Single changes to a nanobody directed at a Kouleothrix copper-binding protein

The target was a copper-binding protein from Kouleothrix, possibly a single domain of it.

Target sequence: METEQLLVPEISCNHCVRAISDAVNALPGVQLVTVDLAGKTVRVAHDRRTDLAAIMGAINEAGYEEIAVLT

Starting nanobody, numbered sequentially along the chain: EVQLVESGGGLVQPGGSLRLSCAASGRTDSIGYMAWFRQAPGQEREFVAGINWDGDDTLYADSVRGRFTNSRDNSKNTLYLQMNSLRAEDTAVYYCAASSLVVVKGTIGASDMDYWGQGTLVTVSS

Computed backbone of the complex, before any changes:
């Protein structure tokens, strides 16, 4: 089980967050998705059926190209 | 800035039912997730059920699945827990909690909650 924390500065509103979360939830092996609107961060807990690159790709497909990986 | 007030607890026989309510007031537009936790004497606070801002995705602890129903009425800013088929092991103080995080999948723990109610006691005893 790995947890990714990603800064997505283009996150701006609560109802827009759903698209990012839905895209990430479509990936295999995703167990937890949370969004902190104030911090503009997305947290994803996942197993080995997906990886960071796939998660970032899903967020890109939702229309959010700026993503920074946080440790 | 957010106040949570639980009600509806009481004494009930095994197999009985209770409905808990959690009224939210204050800056309720900052709430992204609400949940019920419970704490029995001598135990850690345990997740019971959670519901996200959209109101459709309710998650349940395995110990209560099929017996408890979590729902919320956004027009009243109130979270409900309908508890059916109660058992002695359901005896606990039940807490309403809220977080500013938006939870789309999974559950978050007590440490992620920003606001807590005072608790309402549920006793299941024959």
């Amino acid at each position: 089980m790995e947890t990714e924390q990603l800064l997505v500065p283009e996150i701006s509103c609560n109802h827009c967050v759903r698209a990012i979360s839905d895209a990430v939830n479509a990936l295999p092996g995703v167990q937890l998705v949370t969004v902190d609107l104030a911090g503009k961060t997305v947290r994803v807990a996942h197993d080995r059926r997906t990886d960071l690159a796939a998660i970032m790709g899903a967020i890109n497909e939702a229309g959010y190209e700026e993503i920074a990986v946080l440790t | 800035e957010v106040q949570l007030v639980e009600s509806g607890g009481g004494l009930v026989q095994p197999g009985g039912s209770l409905r808990l309510s959690c009224a939210a007031s204050g800056r309720t537009d900052s709430i992204g997730y609400m949940a019920w936790f419970r704490q029995a004497p001598g135990q850690e606070r345990e997740f019971v059920a959670g519901i996200n801002w959209d109101g459709d995705d309710t998650l349940y602890a395995d110990s209560v699945r099929g017996r408890f129903t979590n729902s919320r009425d956004n027009s009243k800013n109130t979270l409900y827990l309908q508890m059916n088929s109660l058992r002695a092991e359901d005896t606990a103080v039940y807490y309403c909690a809220a977080s500013s995080l938006v939870v789309v999948k999974g559950t978050i723990g007590a440490s992620d909650m920003d606001y807590w109610g005072q608790g309402t006691l549920v006793t299941v005893s024959s």

All structures and binding effects described here were computed, and none was measured.

1. Thr107Gly removed a side chain in the binder's CDR3 loop that had only grazed target Leu32. The variant was expected to bind more weakly than the baseline, which was the starting design. No reliable pose emerged. So light a contact hardly explained the loss, but glycine may have made the loop too flexible.

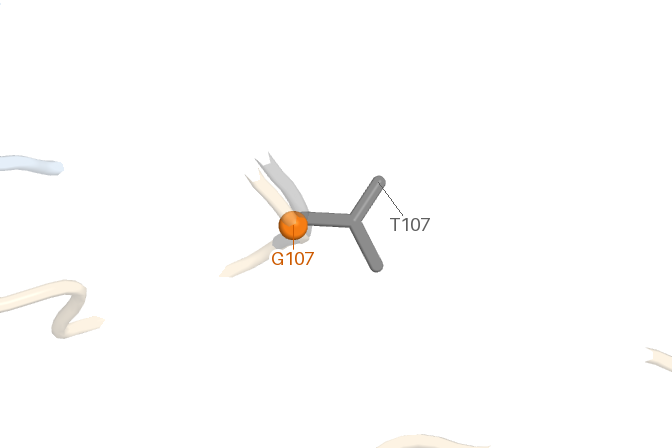
Thr107Gly, with the old side chain in gray and the new residue in orange; target residues, blue in the close-ups, are too distant to be drawn here. The close-ups each come from a single predicted structure, whose polar contacts are dashed; some don't hold up in repeat predictions, and the text doesn't count them.

2. Trp53Leu replaced a CDR2 aromatic ring that lay at the edge of contact with Asn14, on a target helix. The change left predicted affinity about the same, and tryptophan was kept. Leucine packed against Asn14, suggesting that either hydrophobic side chain could serve here.

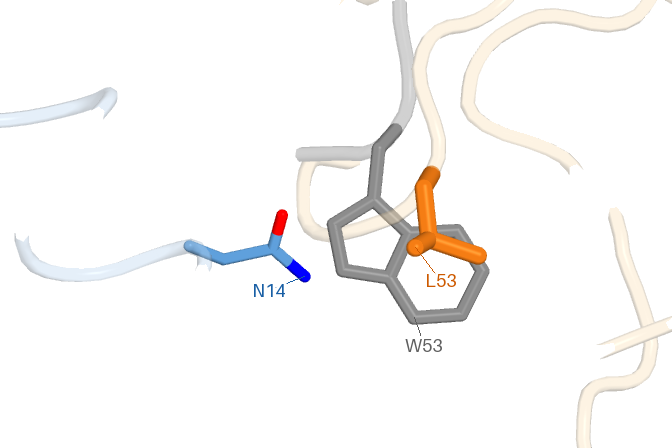
Trp53Leu beside target Asn14.

3. Lys105Pro altered a CDR3 residue that packed against target Asn25, Val30, Gln31 and Val33. The lysine also hydrogen-bonded to the backbone of Val30, and its main chain paired with that of Val33. The variant was predicted to bind more loosely than the baseline, and its placement was uncertain. Proline lacks both lysine's reach and a backbone NH, so it may have disturbed side-chain and main-chain contacts together.

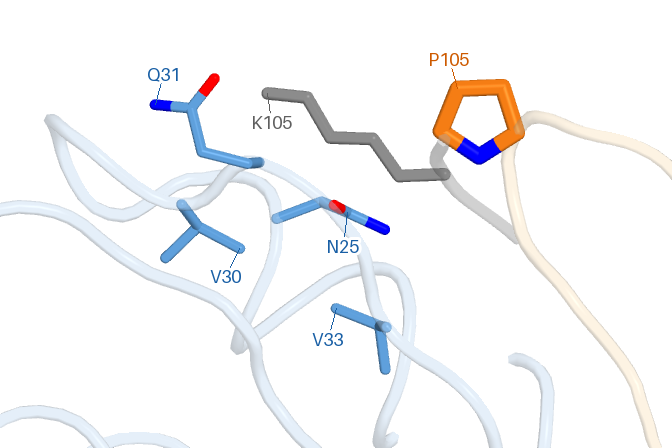
Lys105Pro with target Asn25, Val30, Gln31 and Val33.

4. Lys105Ala cut the same binder side chain, which had spanned target Asn25 and Val30, back to a methyl group. Following this change, modelled binding was impaired, with no dependable pose. Alanine can still form ordinary backbone hydrogen bonds, so the result pointed to a role for the lysine side chain itself.

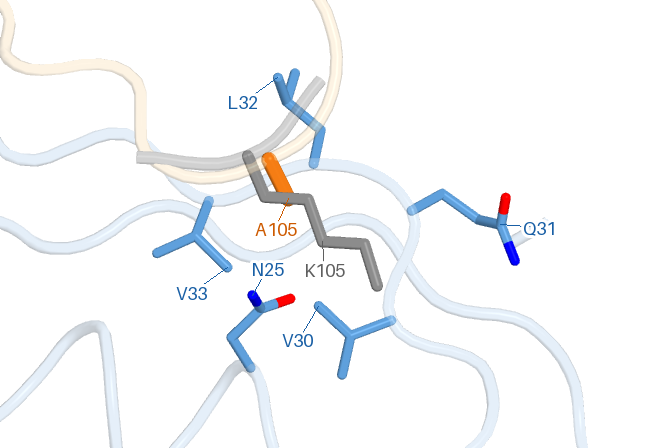
Lys105Ala with target Asn25 and Val30 through Val33.

5. Gly106Leu added a side chain where CDR3 brushed past target Gln31 and Leu32. Predicted affinity was compromised, and the binder could not be placed with confidence. Leucine may have crowded the target strand, or the loop may have needed a backbone conformation that glycine adopts more readily.

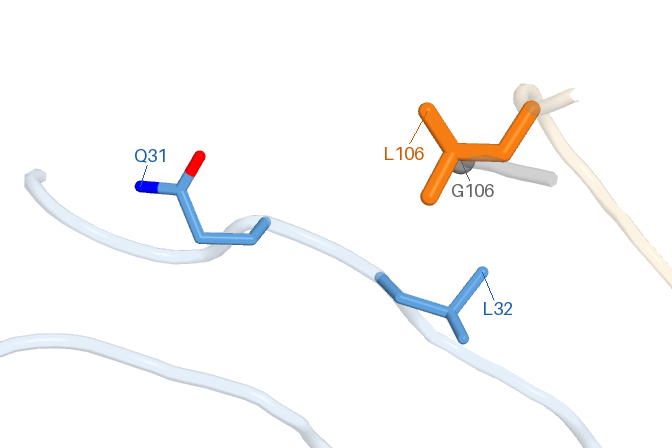
Gly106Leu near target Gln31 and Leu32.

6. Lys105Gln put a shorter, neutral polar group in place of the binder amine that reached the target's Val30 backbone. Binding was expected to be weaker than the baseline's, and the bound arrangement was unresolved. Glutamine can donate hydrogen bonds, so that ability alone seemed insufficient without lysine's length or charge.

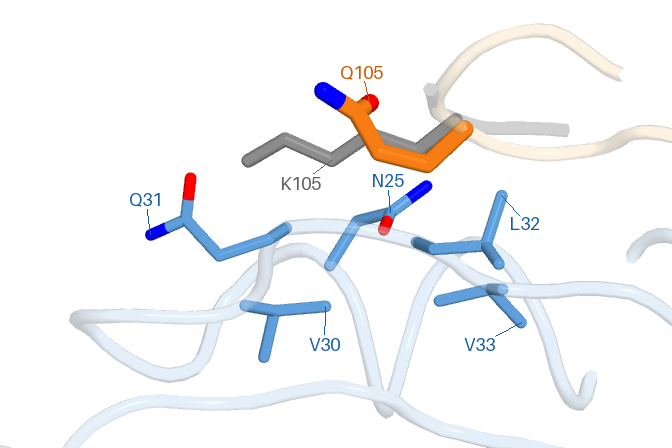
Lys105Gln with target Asn25 and Val30 through Val33.

7. Lys105Trp placed a broad aromatic ring where the binder's lysine had lain against target Asn25, Val30, Gln31 and Val33. This lowered predicted affinity and gave no trustworthy pose. Bulk apparently could not substitute for a slender, flexible chain with a charged tip, and Lys105 was retained over all four alternatives.

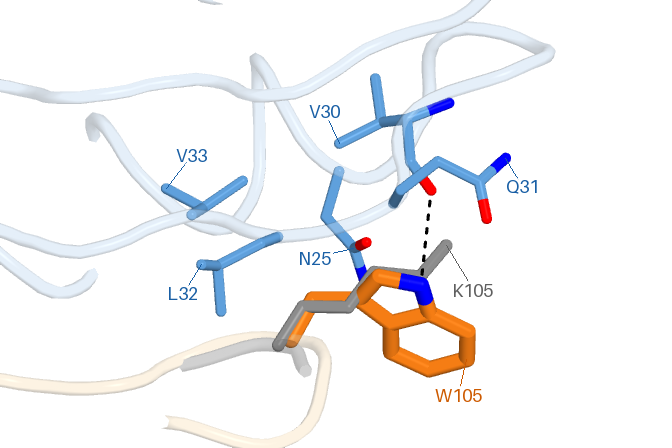
Lys105Trp with target Asn25 and Val30 through Val33.

8. Asp54Glu lengthened by one methylene a CDR2 side chain that formed a salt bridge with Arg18, on the target helix. The variant was computed to be a likely tighter binder and became the baseline. Glutamate kept the salt bridge, while binder Val102 gained packing on target Val35 and binder Lys105 lost packing on target Asn25. The extra reach may have let the binder settle slightly differently.

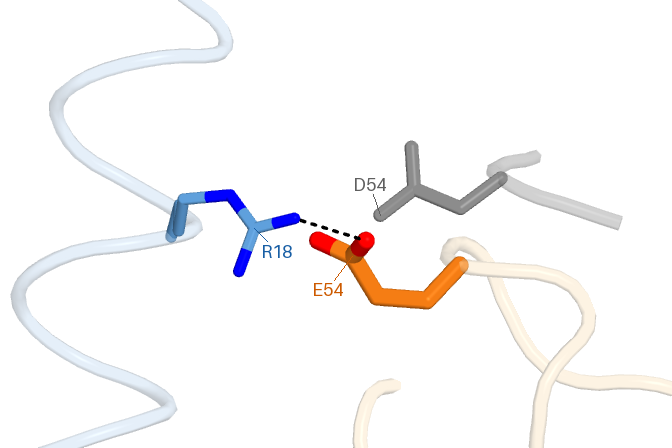
Asp54Glu with target Arg18.

9. Asp112Glu extended a CDR3 acid facing Arg43, on a target strand. The aspartate had formed a salt bridge with this arginine in the starting model but made only marginal contact in the current baseline. After the change, the complex showed improved predicted binding, and the variant was carried forward. Glutamate formed the salt bridge, probably because the longer chain reached the arginine more easily.

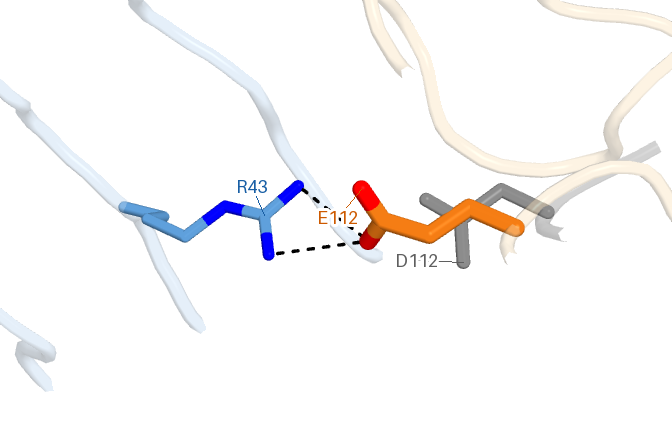
Asp112Glu with target Arg43.

10. Val104Thr exchanged a methyl for a hydroxyl in a CDR3 residue that packed on target Ser21 and Val33 and shared a backbone hydrogen bond with Val33. Predicted affinity improved, making this variant the baseline. Threonine kept the backbone bond and the packing on Ser21, and added a hydrogen bond to that serine. Its packing on Val33 lapsed, as did that of binder Val102 on target Leu37. A polar partner for Ser21, in a side chain of nearly the same shape, probably outweighed those losses.

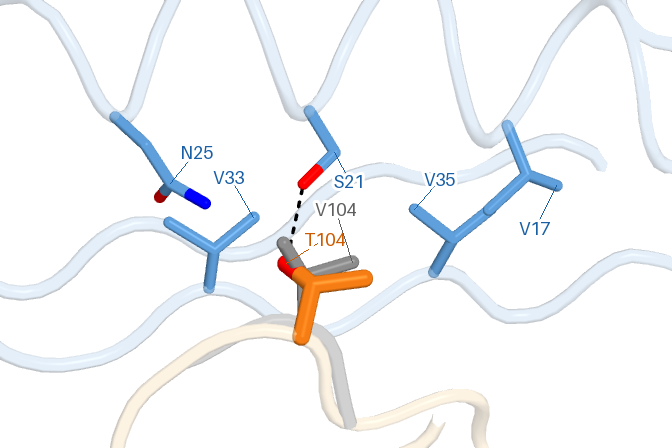
Val104Thr with target Val17, Ser21, Asn25, Val33 and Val35.

11. Glu54Lys reversed the charge of a CDR2 residue that, in the current baseline, only skirted target Arg18 and Ser21. Binding was expected to be on par with the baseline's, and glutamate stayed. Lysine brought a positive charge close to Arg18 without evident penalty. Charge pairing here therefore seemed to matter little by this stage, which cautioned against crediting the earlier Asp54Glu gain to the salt bridge alone.

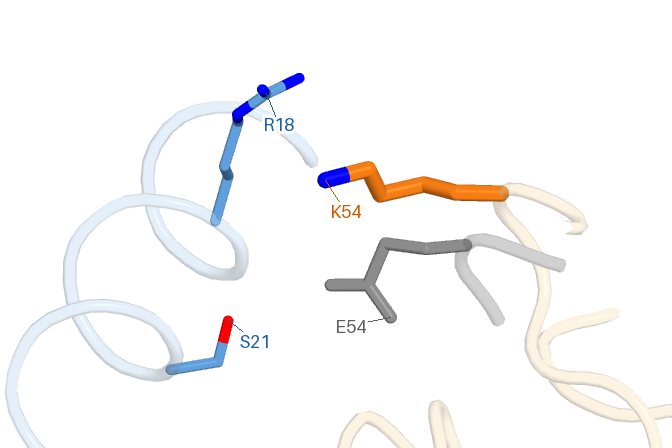
Glu54Lys near target Arg18 and Ser21.

12. Glu112Asp shortened the CDR3 side chain that formed the salt bridge with target Arg43. The change reduced predicted affinity, so glutamate was kept. Aspartate still made the salt bridge, and the contacts alone did not explain the difference. Both comparisons at this position favored the longer acid, perhaps because it paired with less strain.

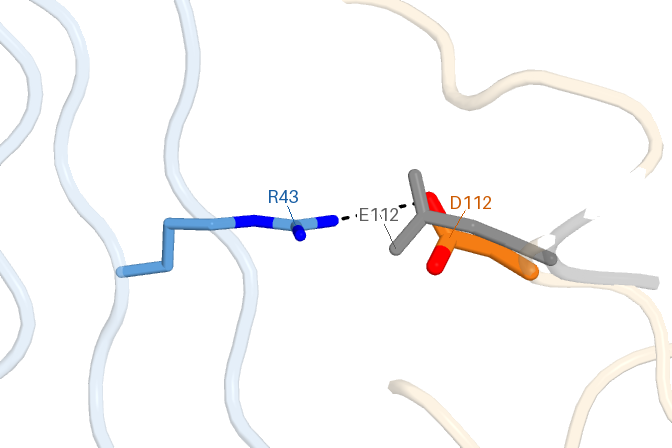
Glu112Asp with target Arg43.

13. Ile108Phe introduced an aromatic ring at a CDR3 position in light contact with target Leu32, Thr34 and Arg43. The variant was predicted to bind far more loosely than the baseline, and no credible pose was found. Despite isoleucine's sparse contacts, there may have been too little room for a rigid ring between the loop and the target's strands.

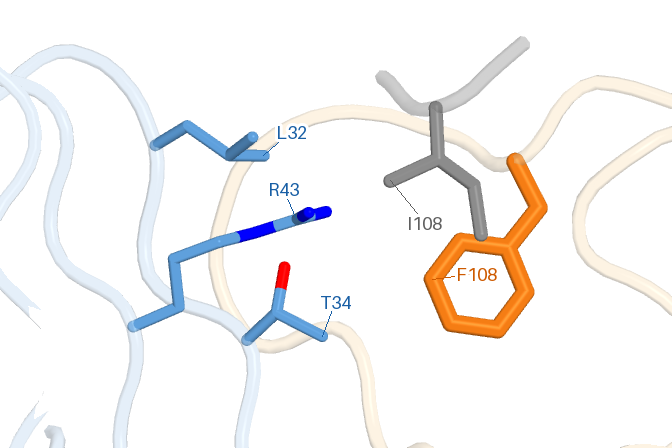
Ile108Phe with target Leu32, Thr34 and Arg43.

14. Thr104Lys put a long, charged side chain in place of the CDR3 threonine that packed on and hydrogen-bonded to target Ser21, and whose backbone paired with Val33. Following the change, modelled binding was severely impaired, and the binder's position was uncertain. Lysine was probably too long for a site between the target's helix and strand that had accommodated valine and threonine.

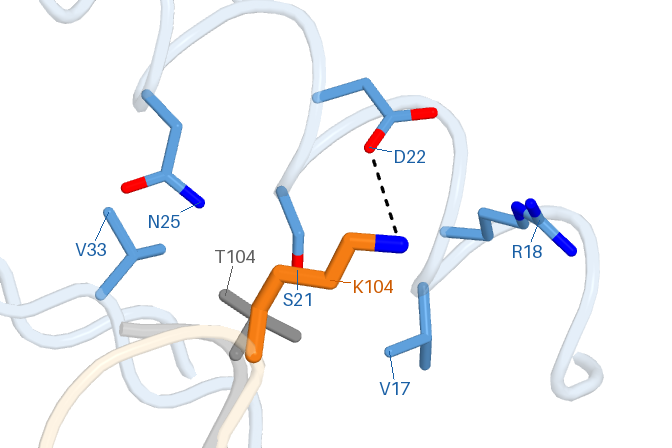
Thr104Lys with target Val17, Arg18, Ser21, Asp22, Asn25 and Val33.

15. Thr104Gln replaced the same binder hydroxyl, the partner of target Ser21, with a neutral amide on a longer chain. Predicted affinity was heavily compromised, again without a reliable pose. Since neutral glutamine fared much as lysine had, size and shape were likelier causes than charge. Valine and threonine are both compact and beta-branched, a shape that also suits strand-like backbone pairing.

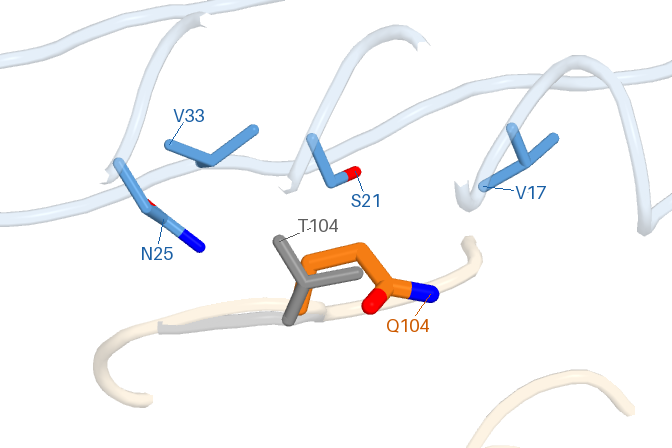
Thr104Gln with target Val17, Ser21, Asn25 and Val33.

16. Val102Ile added one carbon to a CDR3 residue that packed on target Val17 and Val35 and made a backbone hydrogen bond with Val35. The variant was expected to bind more strongly and became the baseline. Isoleucine kept the same partners and the backbone bond. It plausibly filled the hydrophobic space between the two valines more completely.

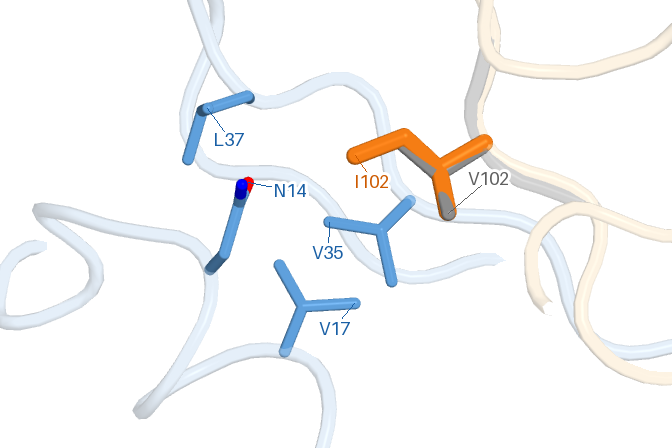
Val102Ile with target Asn14, Val17, Val35 and Leu37.

17. Ile102Thr placed a smaller, polar side chain at the binder position that packed on target Val17 and Val35. This lowered predicted affinity, and isoleucine was retained. Threonine preserved the backbone bond and the contact with Val17 but lost the packing on Val35. Unlike at position 104, the hydroxyl gained no hydrogen bond, consistent with a site that preferred nonpolar bulk.

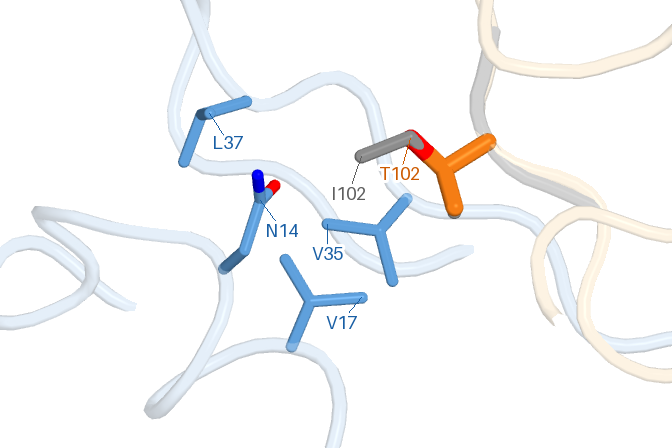
Ile102Thr with target Asn14, Val17, Val35 and Leu37.

The best design combined Asp54Glu, Val102Ile, Val104Thr and Asp112Glu. It was predicted to bind far better than the starting nanobody, and its interface was modelled with confidence.

Final sequence: EVQLVESGGGLVQPGGSLRLSCAASGRTDSIGYMAWFRQAPGQEREFVAGINWEGDDTLYADSVRGRFTNSRDNSKNTLYLQMNSLRAEDTAVYYCAASSLIVTKGTIGASEMDYWGQGTLVTVSS

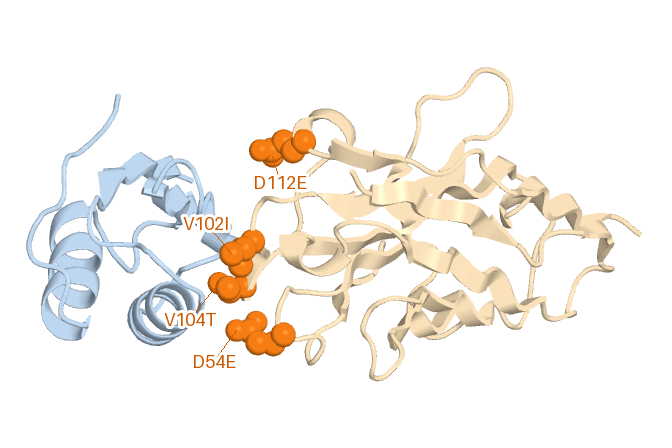
The whole final complex, with the target in pale blue, the binder in pale orange and the side chains that differ from the start as orange spheres.

For this target, the predictions favored a CDR3 that paired its backbone with the strand carrying target Val33 and Val35, through binder positions 102, 104 and 105. Position 102 did best with a branched hydrophobic side chain, isoleucine, against target Val17 and Val35. Position 104 called for a compact one, ideally threonine, with a hydroxyl for target Ser21. Position 105 favored lysine, lying against target Asn25, Val30 and Val33 and bonding to the Val30 backbone, and position 112 favored glutamate opposite target Arg43.

Around this core, binder Leu101, which was never varied, packed on target Asp36, and binder Trp53 packed on target Asn14, Val17 and Arg18 in the final model. CDR2 appeared more tolerant, accepting leucine at 53 and lysine at 54, although glutamate at 54 was preferred to aspartate. The predictions argued against a small polar residue at 102, long side chains at 104, replacing Lys105 and shortening Glu112. They also disfavored leucine at 106, glycine at 107 and phenylalanine at 108, even though that stretch of the loop made little contact with the target.